# Mutating a minibinder against a cod CARD domain-containing protein

The target is a CARD domain-containing protein from Atlantic cod, Gadus morhua: MRRERMGVLPLRPLCLWNMAAGAKLRGELRRIRSEFVERVSGPVIKGLVDDLWQQKVFSTEEKDYVIEDQKSKADQARRLIDMVMGKGERASQAMIDSMKKRDEHLCSTLGLMSSLAGVGELLP

The starting binder has 65 residues in three helices: SEEEIAFREYRALSLEEARREYRRPRAFTRKLFASAEDPEEKRELLRLMRRSRRVYEKVKREKSQ

A model of the two together, with the target as the first chain:
């Protein structure tokens, strides 16, 4: 039942669903920011930046800015998460998805259980 | 713009379908708003709900003639 005349469902965003989900995920990043900075490893930071670059969330300049402007791991982490929160709604989703892929234990510790399970909650 | 895209999408629906597709996501978003503790999250959700209402009301006026 995809719908019909509506092929519109794939065209509709869903905008309110996706944007509301993004707002929640941005709020989750804000909630966990301090602990993320404290706990994340350097290799995971580099992986997150690479993933966001590959998904076009970060430009090459933004990727280099996080990596090359590093004075410390903590500064890289702060820069990364703050840049993501300053971007569109999809950016927070992309970061959380990448975190789950690269360090699921960290996500569990931060209380970022499957925010994707919240996608199931978004649907009626 | 996101608002223009949303408007075009709602416009393609019948009025009844547009009402349903407006009400269901809004009901969910209201739940998120009520439970949100972060003030910035609340402001963002409110902004999104206001945009959605503007788009729907415009479509409703067009279809109601």
């Amino acid at each position: 039942m995809r719908r019909e005349r509506m092929g519109v469902l794939p065209l509709r965003p869903l905008c309110l669903w996706n944007m509301a989900a993004g707002a929640k995920l941005r709020g989750e990043l804000r909630r966990i920011r301090s602990e993320f900075v404290e706990r994340v490893s350097g290799p995971v930071i580099k992986g997150l930046v690479d993933d966001l670059w590959q998904q076009k969330v970060f430009s090459t300049e933004e990727k280099d800015y996080v990596i090359e402007d590093q004075k410390s791991k903590a500064d890289q982490a702060r820069r990364l998460i703050d840049m993501v929160m300053g971007k569109g709604e999809r950016a927070s989703q992309a970061m959380i998805d990448s975190m789950k892929k690269r360090d699921e234990h960290l996500c569990s510790t931060l209380g970022l259980m499957s925010s994707l399970a919240g996608v199931g909650e978004l649907l009626p | 713009s996101e608002e223009e895209i949303a408007f075009r999408e709602y416009r393609a629906l019948s009025l009844e379908e547009a009402r349903r597709e407006y009400r269901r996501p809004r009901a969910f978003t209201r739940k998120l708003f009520a439970s949100a503790e972060d003030p910035e999250e609340k402001r963002e959700l409110l902004r999104l709900m206001r945009r959605s209402r503007r788009v729907y009301e415009k479509v409703k006026r067009e279809k109601s003639q």

## The site

The binder's first two helices meet a target loop around R12 and P13 and the hydrophobic target residues L16 and W17. Its third helix lies along target M19, A20, A23 and K24, while binder D38, E40 and E44 form salt bridges with target R26 or R30.

All structures here, and every rise, fall or lack of change in binding, are computed estimates rather than measurements. Each mutant is made from, and compared with, the best design so far, called the parent.

## Y10W+P25I

With Y10W+P25I, computed binding goes up. In helix 1, Y10 has no steady contact, whereas W10 rests against target P13 and L16. In helix 2, I25 keeps proline's partners, target L16 and W17. The binder shifts: its I5 and A6 gain contacts, while its T29, L32 and L45 leave target A20.

The larger ring may cover more hydrophobic surface, and removing proline may steady the helix, but neither mutation can be credited alone. Both pass into the new parent.

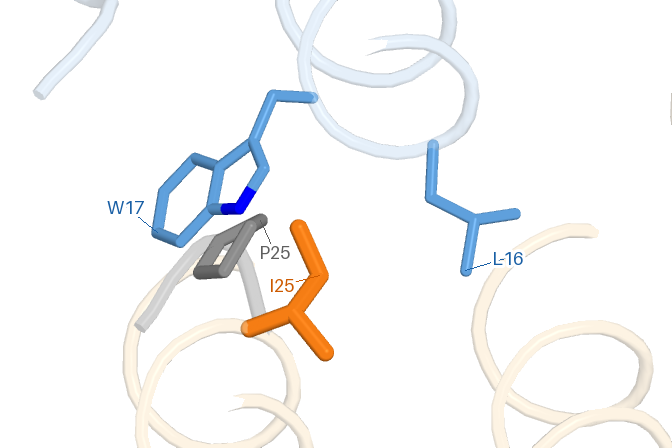
P25I, with the old side chain in gray, the new one in orange, and target L16 and W17 in blue. The close-ups each come from a single predicted structure, whose polar contacts are dashed; the description keeps to bonds found in a majority of the models.

## R24W

Computed binding goes down with R24W. This helix 2 arginine lies against target W17, close to the like charge of target R12. Tryptophan removes that pairing and adds target P10, but binder A6 and E9 lose contacts, including a hydrogen bond to the target L14 backbone. The bulky ring may disturb the fit along the loop. The parent keeps R24.

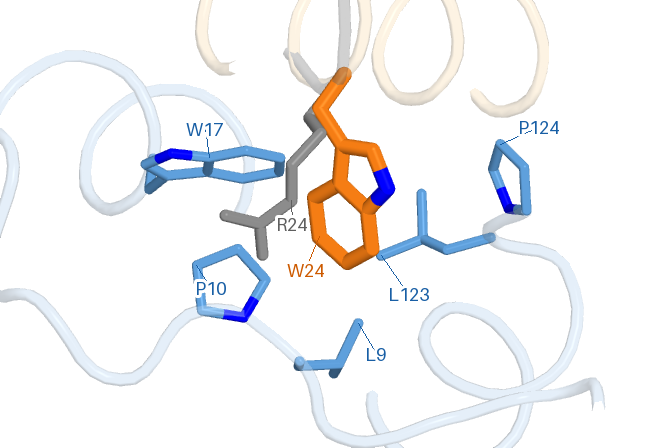
R24W near target P10 and W17, with the old binder laid onto the new pose.

## E21S+F28Y

The helix 2 pair E21S+F28Y sends computed binding down. S21 still touches target P13 but lacks glutamate's hydrogen bond to target W17. Y28 meets the same target residues as phenylalanine: W17, A20 and L122. The cost could come from shortening residue 21 or from placing a hydroxyl in a hydrophobic patch. Neither mutation is kept.

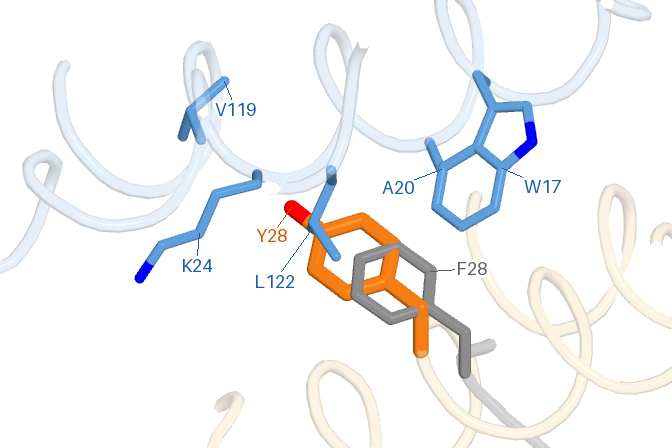
F28Y among target W17, A20, K24, V119 and L122.

## E21Q

E21Q leaves computed binding about the same. Glutamine gives up target P13 and W17, instead touching target L14 and hydrogen bonding to the target P10 backbone. Binder A6 and E9 lose contacts while W10, L32 and E41 gain some, so the changes may balance. Neither the negative charge nor those helix 1 contacts appear indispensable. The parent stands.

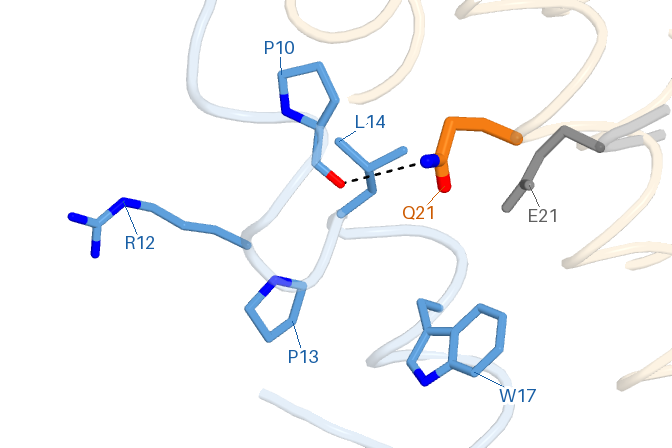
E21Q beside target P10, P13, L14 and W17.

## E21G

With E21G, computed binding goes down sharply. Glycine only grazes target L11, and contacts vanish between binder A6 and target C15 and between binder R24 and target W17. Unlike glutamine, glycine offers no replacement side-chain hydrogen bond, and its flexibility may also weaken helix 2. E21 stays.

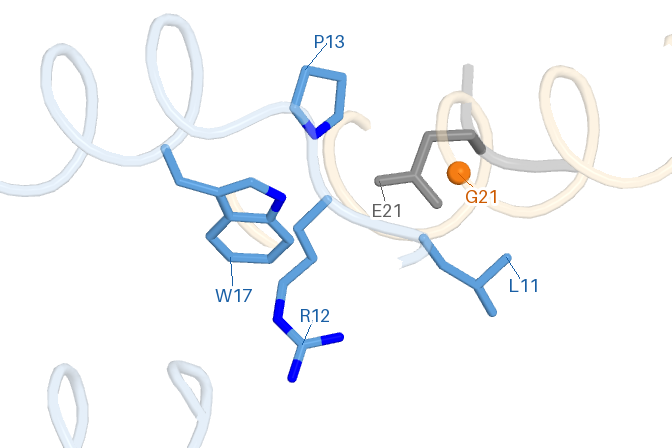
E21G with target L11, R12, P13 and W17.

## W10A+L48M

Computed binding goes far down for W10A+L48M, and the pair is dropped. In the parent, W10 covers target P13 and L16, while L48 in helix 3 meets target L16, M19 and A20. The mutant cannot be placed reliably, so its contacts are unknown. Losing the large ring is a plausible cause, though the more flexible methionine may contribute.

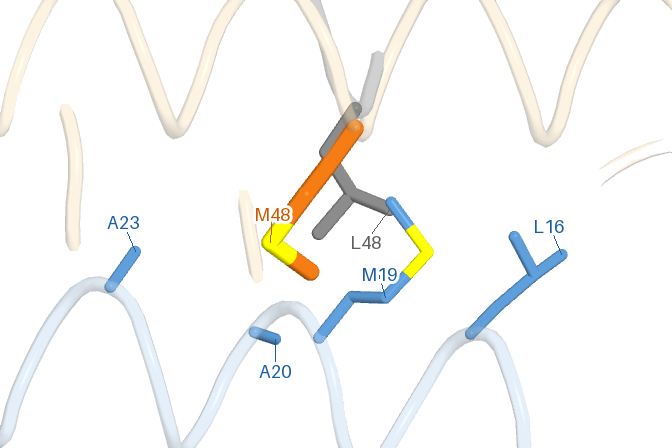
L48M near target L16, M19 and A20, with the mutant laid onto the parent's pose.

## A36S

A36S makes computed binding go up and joins the parent. Residue 36 sits in the loop before helix 3, where neither alanine nor serine steadily touches the target. Binder E41 loses its contact with target G27, but the contacts do not explain the gain.

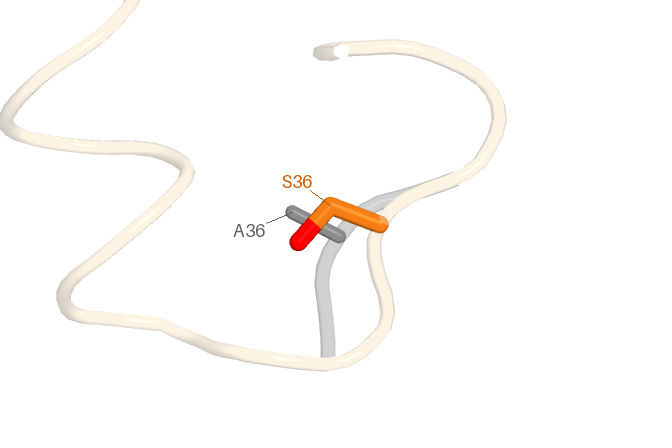
A36S, with no target residue close enough to be drawn.

## D38Y

Computed binding goes down when the same loop takes D38Y. Tyrosine still lies against target R30 but cannot form aspartate's salt bridge. Binder E41 gains a bridge to that arginine, while binder E44 loses its own and E40 loses contact. This suggests that an acid suits position 38 better than a neutral ring, and the parent retains D38.

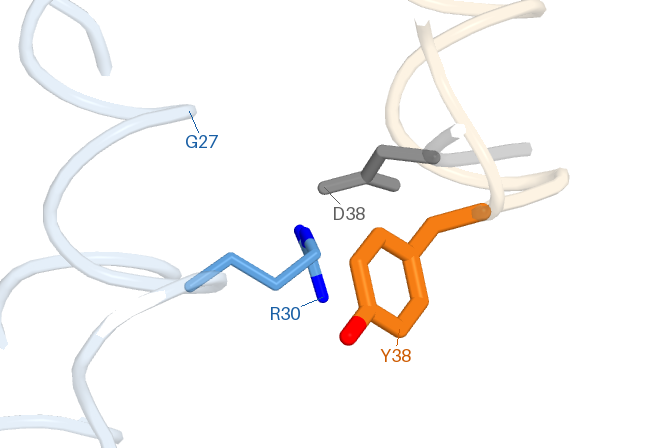
D38Y next to target G27 and R30.

## E44R

E44R drives computed binding steeply down. In helix 3, E44 touches target A23 and forms salt bridges with target R26 and R30. Arginine loses both bridges and puts a positive charge against target R26. Exchanging attraction for repulsion probably explains the drop, and the mutation is discarded.

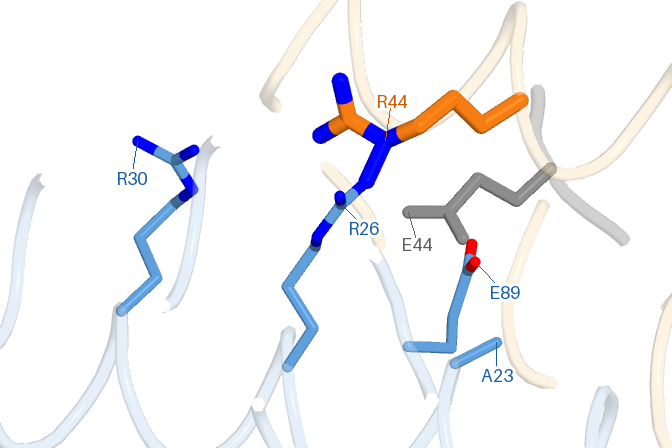
E44R with target A23, R26, R30 and E89.

## E21K+E41L

For E21K+E41L, computed binding goes down a long way. K21 touches target L14 without glutamate's hydrogen bond to target W17, and residue 41 in helix 3 moves from target K24 to A23. The binder shifts, losing contacts at its A6 and E9. Both mutations remove an acid facing a basic site, which may be the cost, but their effects cannot be separated. The parent is unchanged.

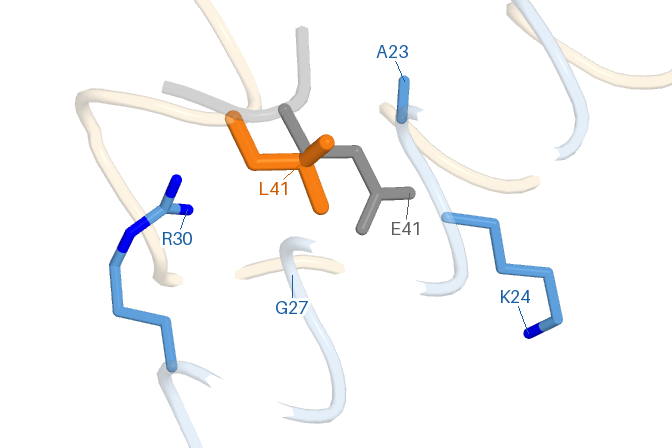
E41L near target A23, K24, G27 and R30.

## L45A

Computed binding goes down heavily with L45A. Leucine reaches from helix 3 to target A23, while alanine makes no lasting contact. Target L16 also loses binder L48 and gains binder V55. The short side chain probably leaves a gap that changes how the helix sits. L45 remains.

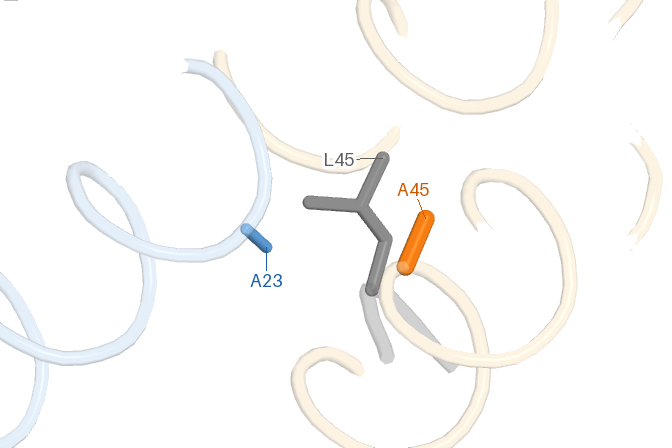
L45A opposite target A23.

## E21Y+E40D

E21Y+E40D takes computed binding far down. Y21 lies against target L9 and L14, lacking the hydrogen bond to target W17, and binder A6 and E9 again lose contacts. In helix 3, D40 keeps touching target R30 and adds a salt bridge. That makes tyrosine the likelier cause, though neither mutation is tested alone. Both are set aside.

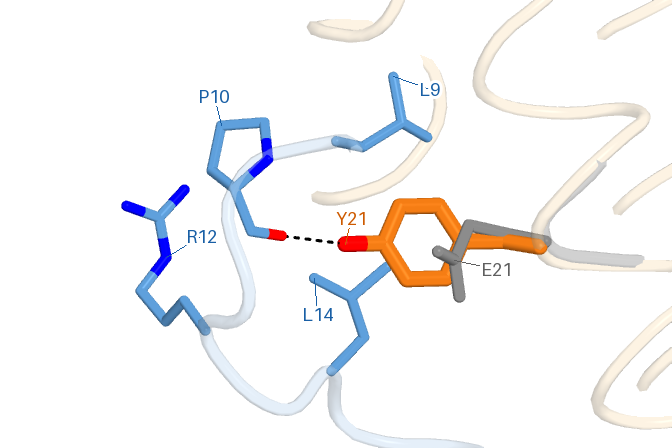
E21Y by target L9, P10, R12 and L14, with the old binder laid onto the new pose.

## L45W

With L45W, computed binding goes down greatly. Tryptophan touches target A20 and K24 as well as leucine's partner, A23. However, binder D38 and E40 no longer rest against target R30, and binder L48 leaves target L16. The ring may wedge the surfaces apart. Together with L45A, this suggests a space sized for leucine, which the parent keeps.

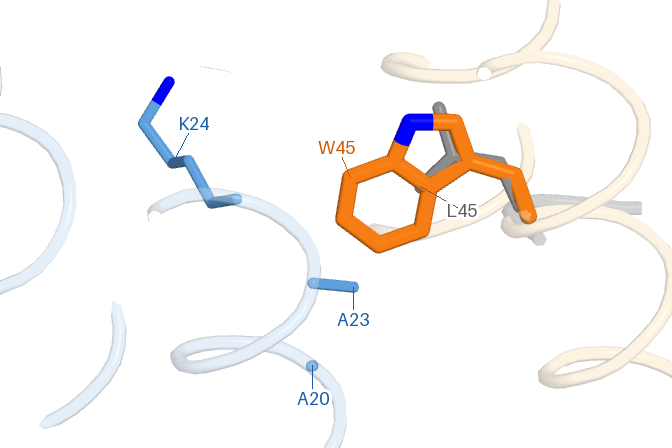
L45W against target A20, A23 and K24.

## E41W

E41W brings computed binding sharply down and is not kept. E41 lies against target K24, but the mutant yields no dependable model of the complex. Added bulk or lost negative charge could be responsible, and there are no contacts to tell them apart.

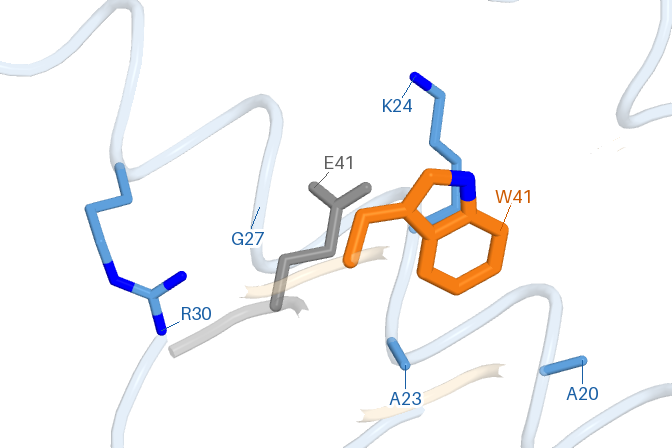
E41W with target A23, K24, G27 and R30.

## E2Y

Computed binding holds about level with E2Y. At the start of helix 1, tyrosine keeps glutamate's contact with target M19 and adds target C15. An extra contact so near the chain end may be worth little. The parent keeps E2.

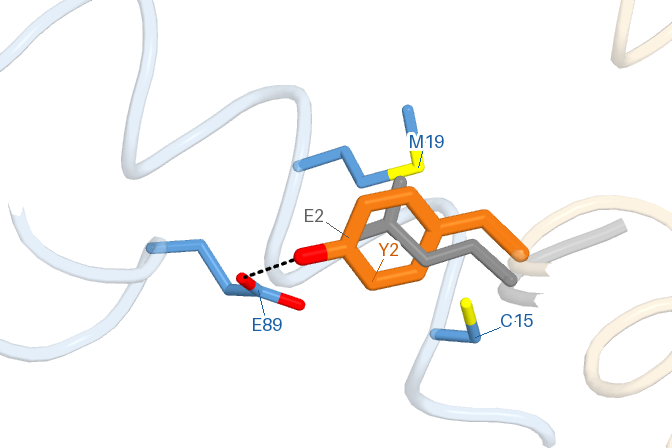
E2Y near target C15, M19 and E89.

## R51I

With R51I, computed binding goes up, and this mutant becomes the parent. In helix 3, arginine lies against target L16 and M19, whereas isoleucine only brushes them. Closer packing therefore does not explain the gain. Removing a flexible, charged side chain from beside a hydrophobic patch might.

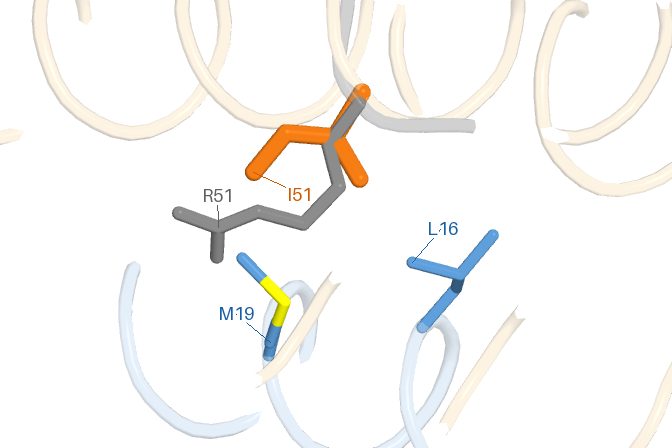
R51I beside target L16 and M19.

## L48V

L48V makes little difference to computed binding. Valine retains leucine's target partners, L16, M19 and A20. Binder L45 and I51 gain contact with target A20 and L16 respectively, while binder W10 loses target P13. Neighbors may be compensating for the smaller side chain. L48 is carried forward.

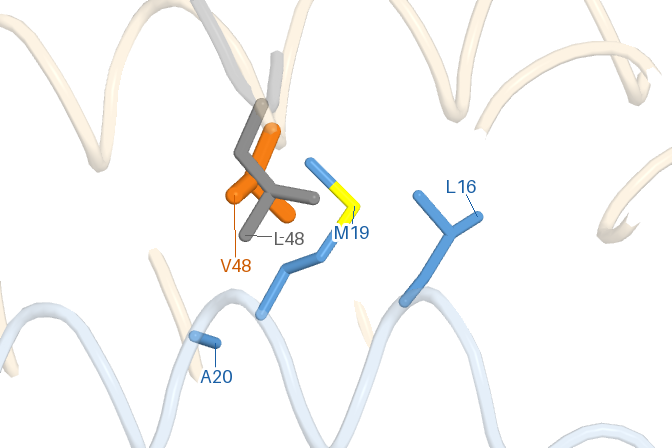
L48V facing target L16, M19 and A20.

## R47E

After R47E, computed binding is essentially unchanged. This helix 3 arginine only skims target M19, and glutamate has no steady partner. The charge reversal is probably tolerated because it lies at the edge of the interface. The parent stays as it is.

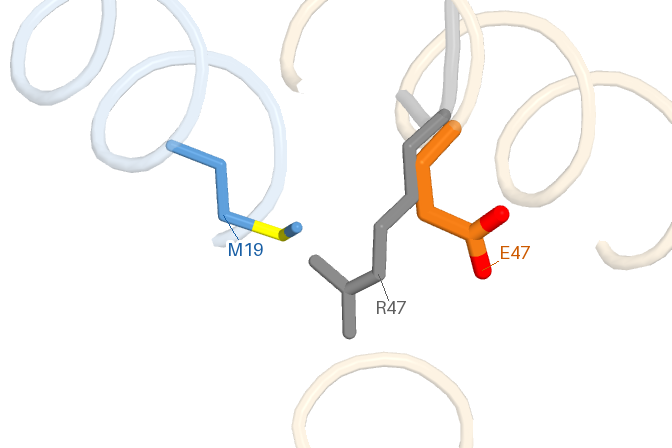
R47E near target M19.

## The final design

The best design carries Y10W+P25I+A36S+R51I, and its computed binding is far above that of the start. Its interface is predicted with confidence.

Its sequence is: SEEEIAFREWRALSLEEARREYRRIRAFTRKLFASSEDPEEKRELLRLMRISRRVYEKVKREKSQ

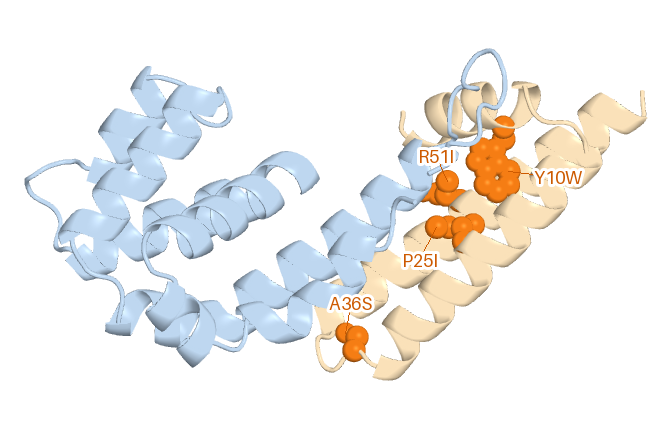
The final complex, with the target in pale blue, the binder in pale orange, and side chains that differ from the start as orange spheres.

## What this target wants from a binder

The predictions favor hydrophobic cover for target P13, L16, W17, M19 and A20, supplied by aromatic W10 and F28 and aliphatic I25 and L48 on the binder. Valine also serves at 48, and isoleucine is preferred to arginine at nearby 51. Binder position 45 favors the medium size of leucine, with both alanine and tryptophan faring far worse.

Along the target's loop, binder E9 hydrogen bonds to the backbone, and binder position 21 favors a polar side chain that reaches a hydrogen bond partner, either glutamate or glutamine. Near target K24, R26 and R30, the predictions favor keeping the binder's acids at 38, 40, 41 and 44. Serine is favored at binder position 36 for reasons the contacts do not show, while positions 2 and 47 tolerate the changes tried.

The predictions argue against a positive charge at binder position 44, glycine at 21, and large aromatic rings at 24, 38, 41 or 45, even where a ring adds contacts of its own.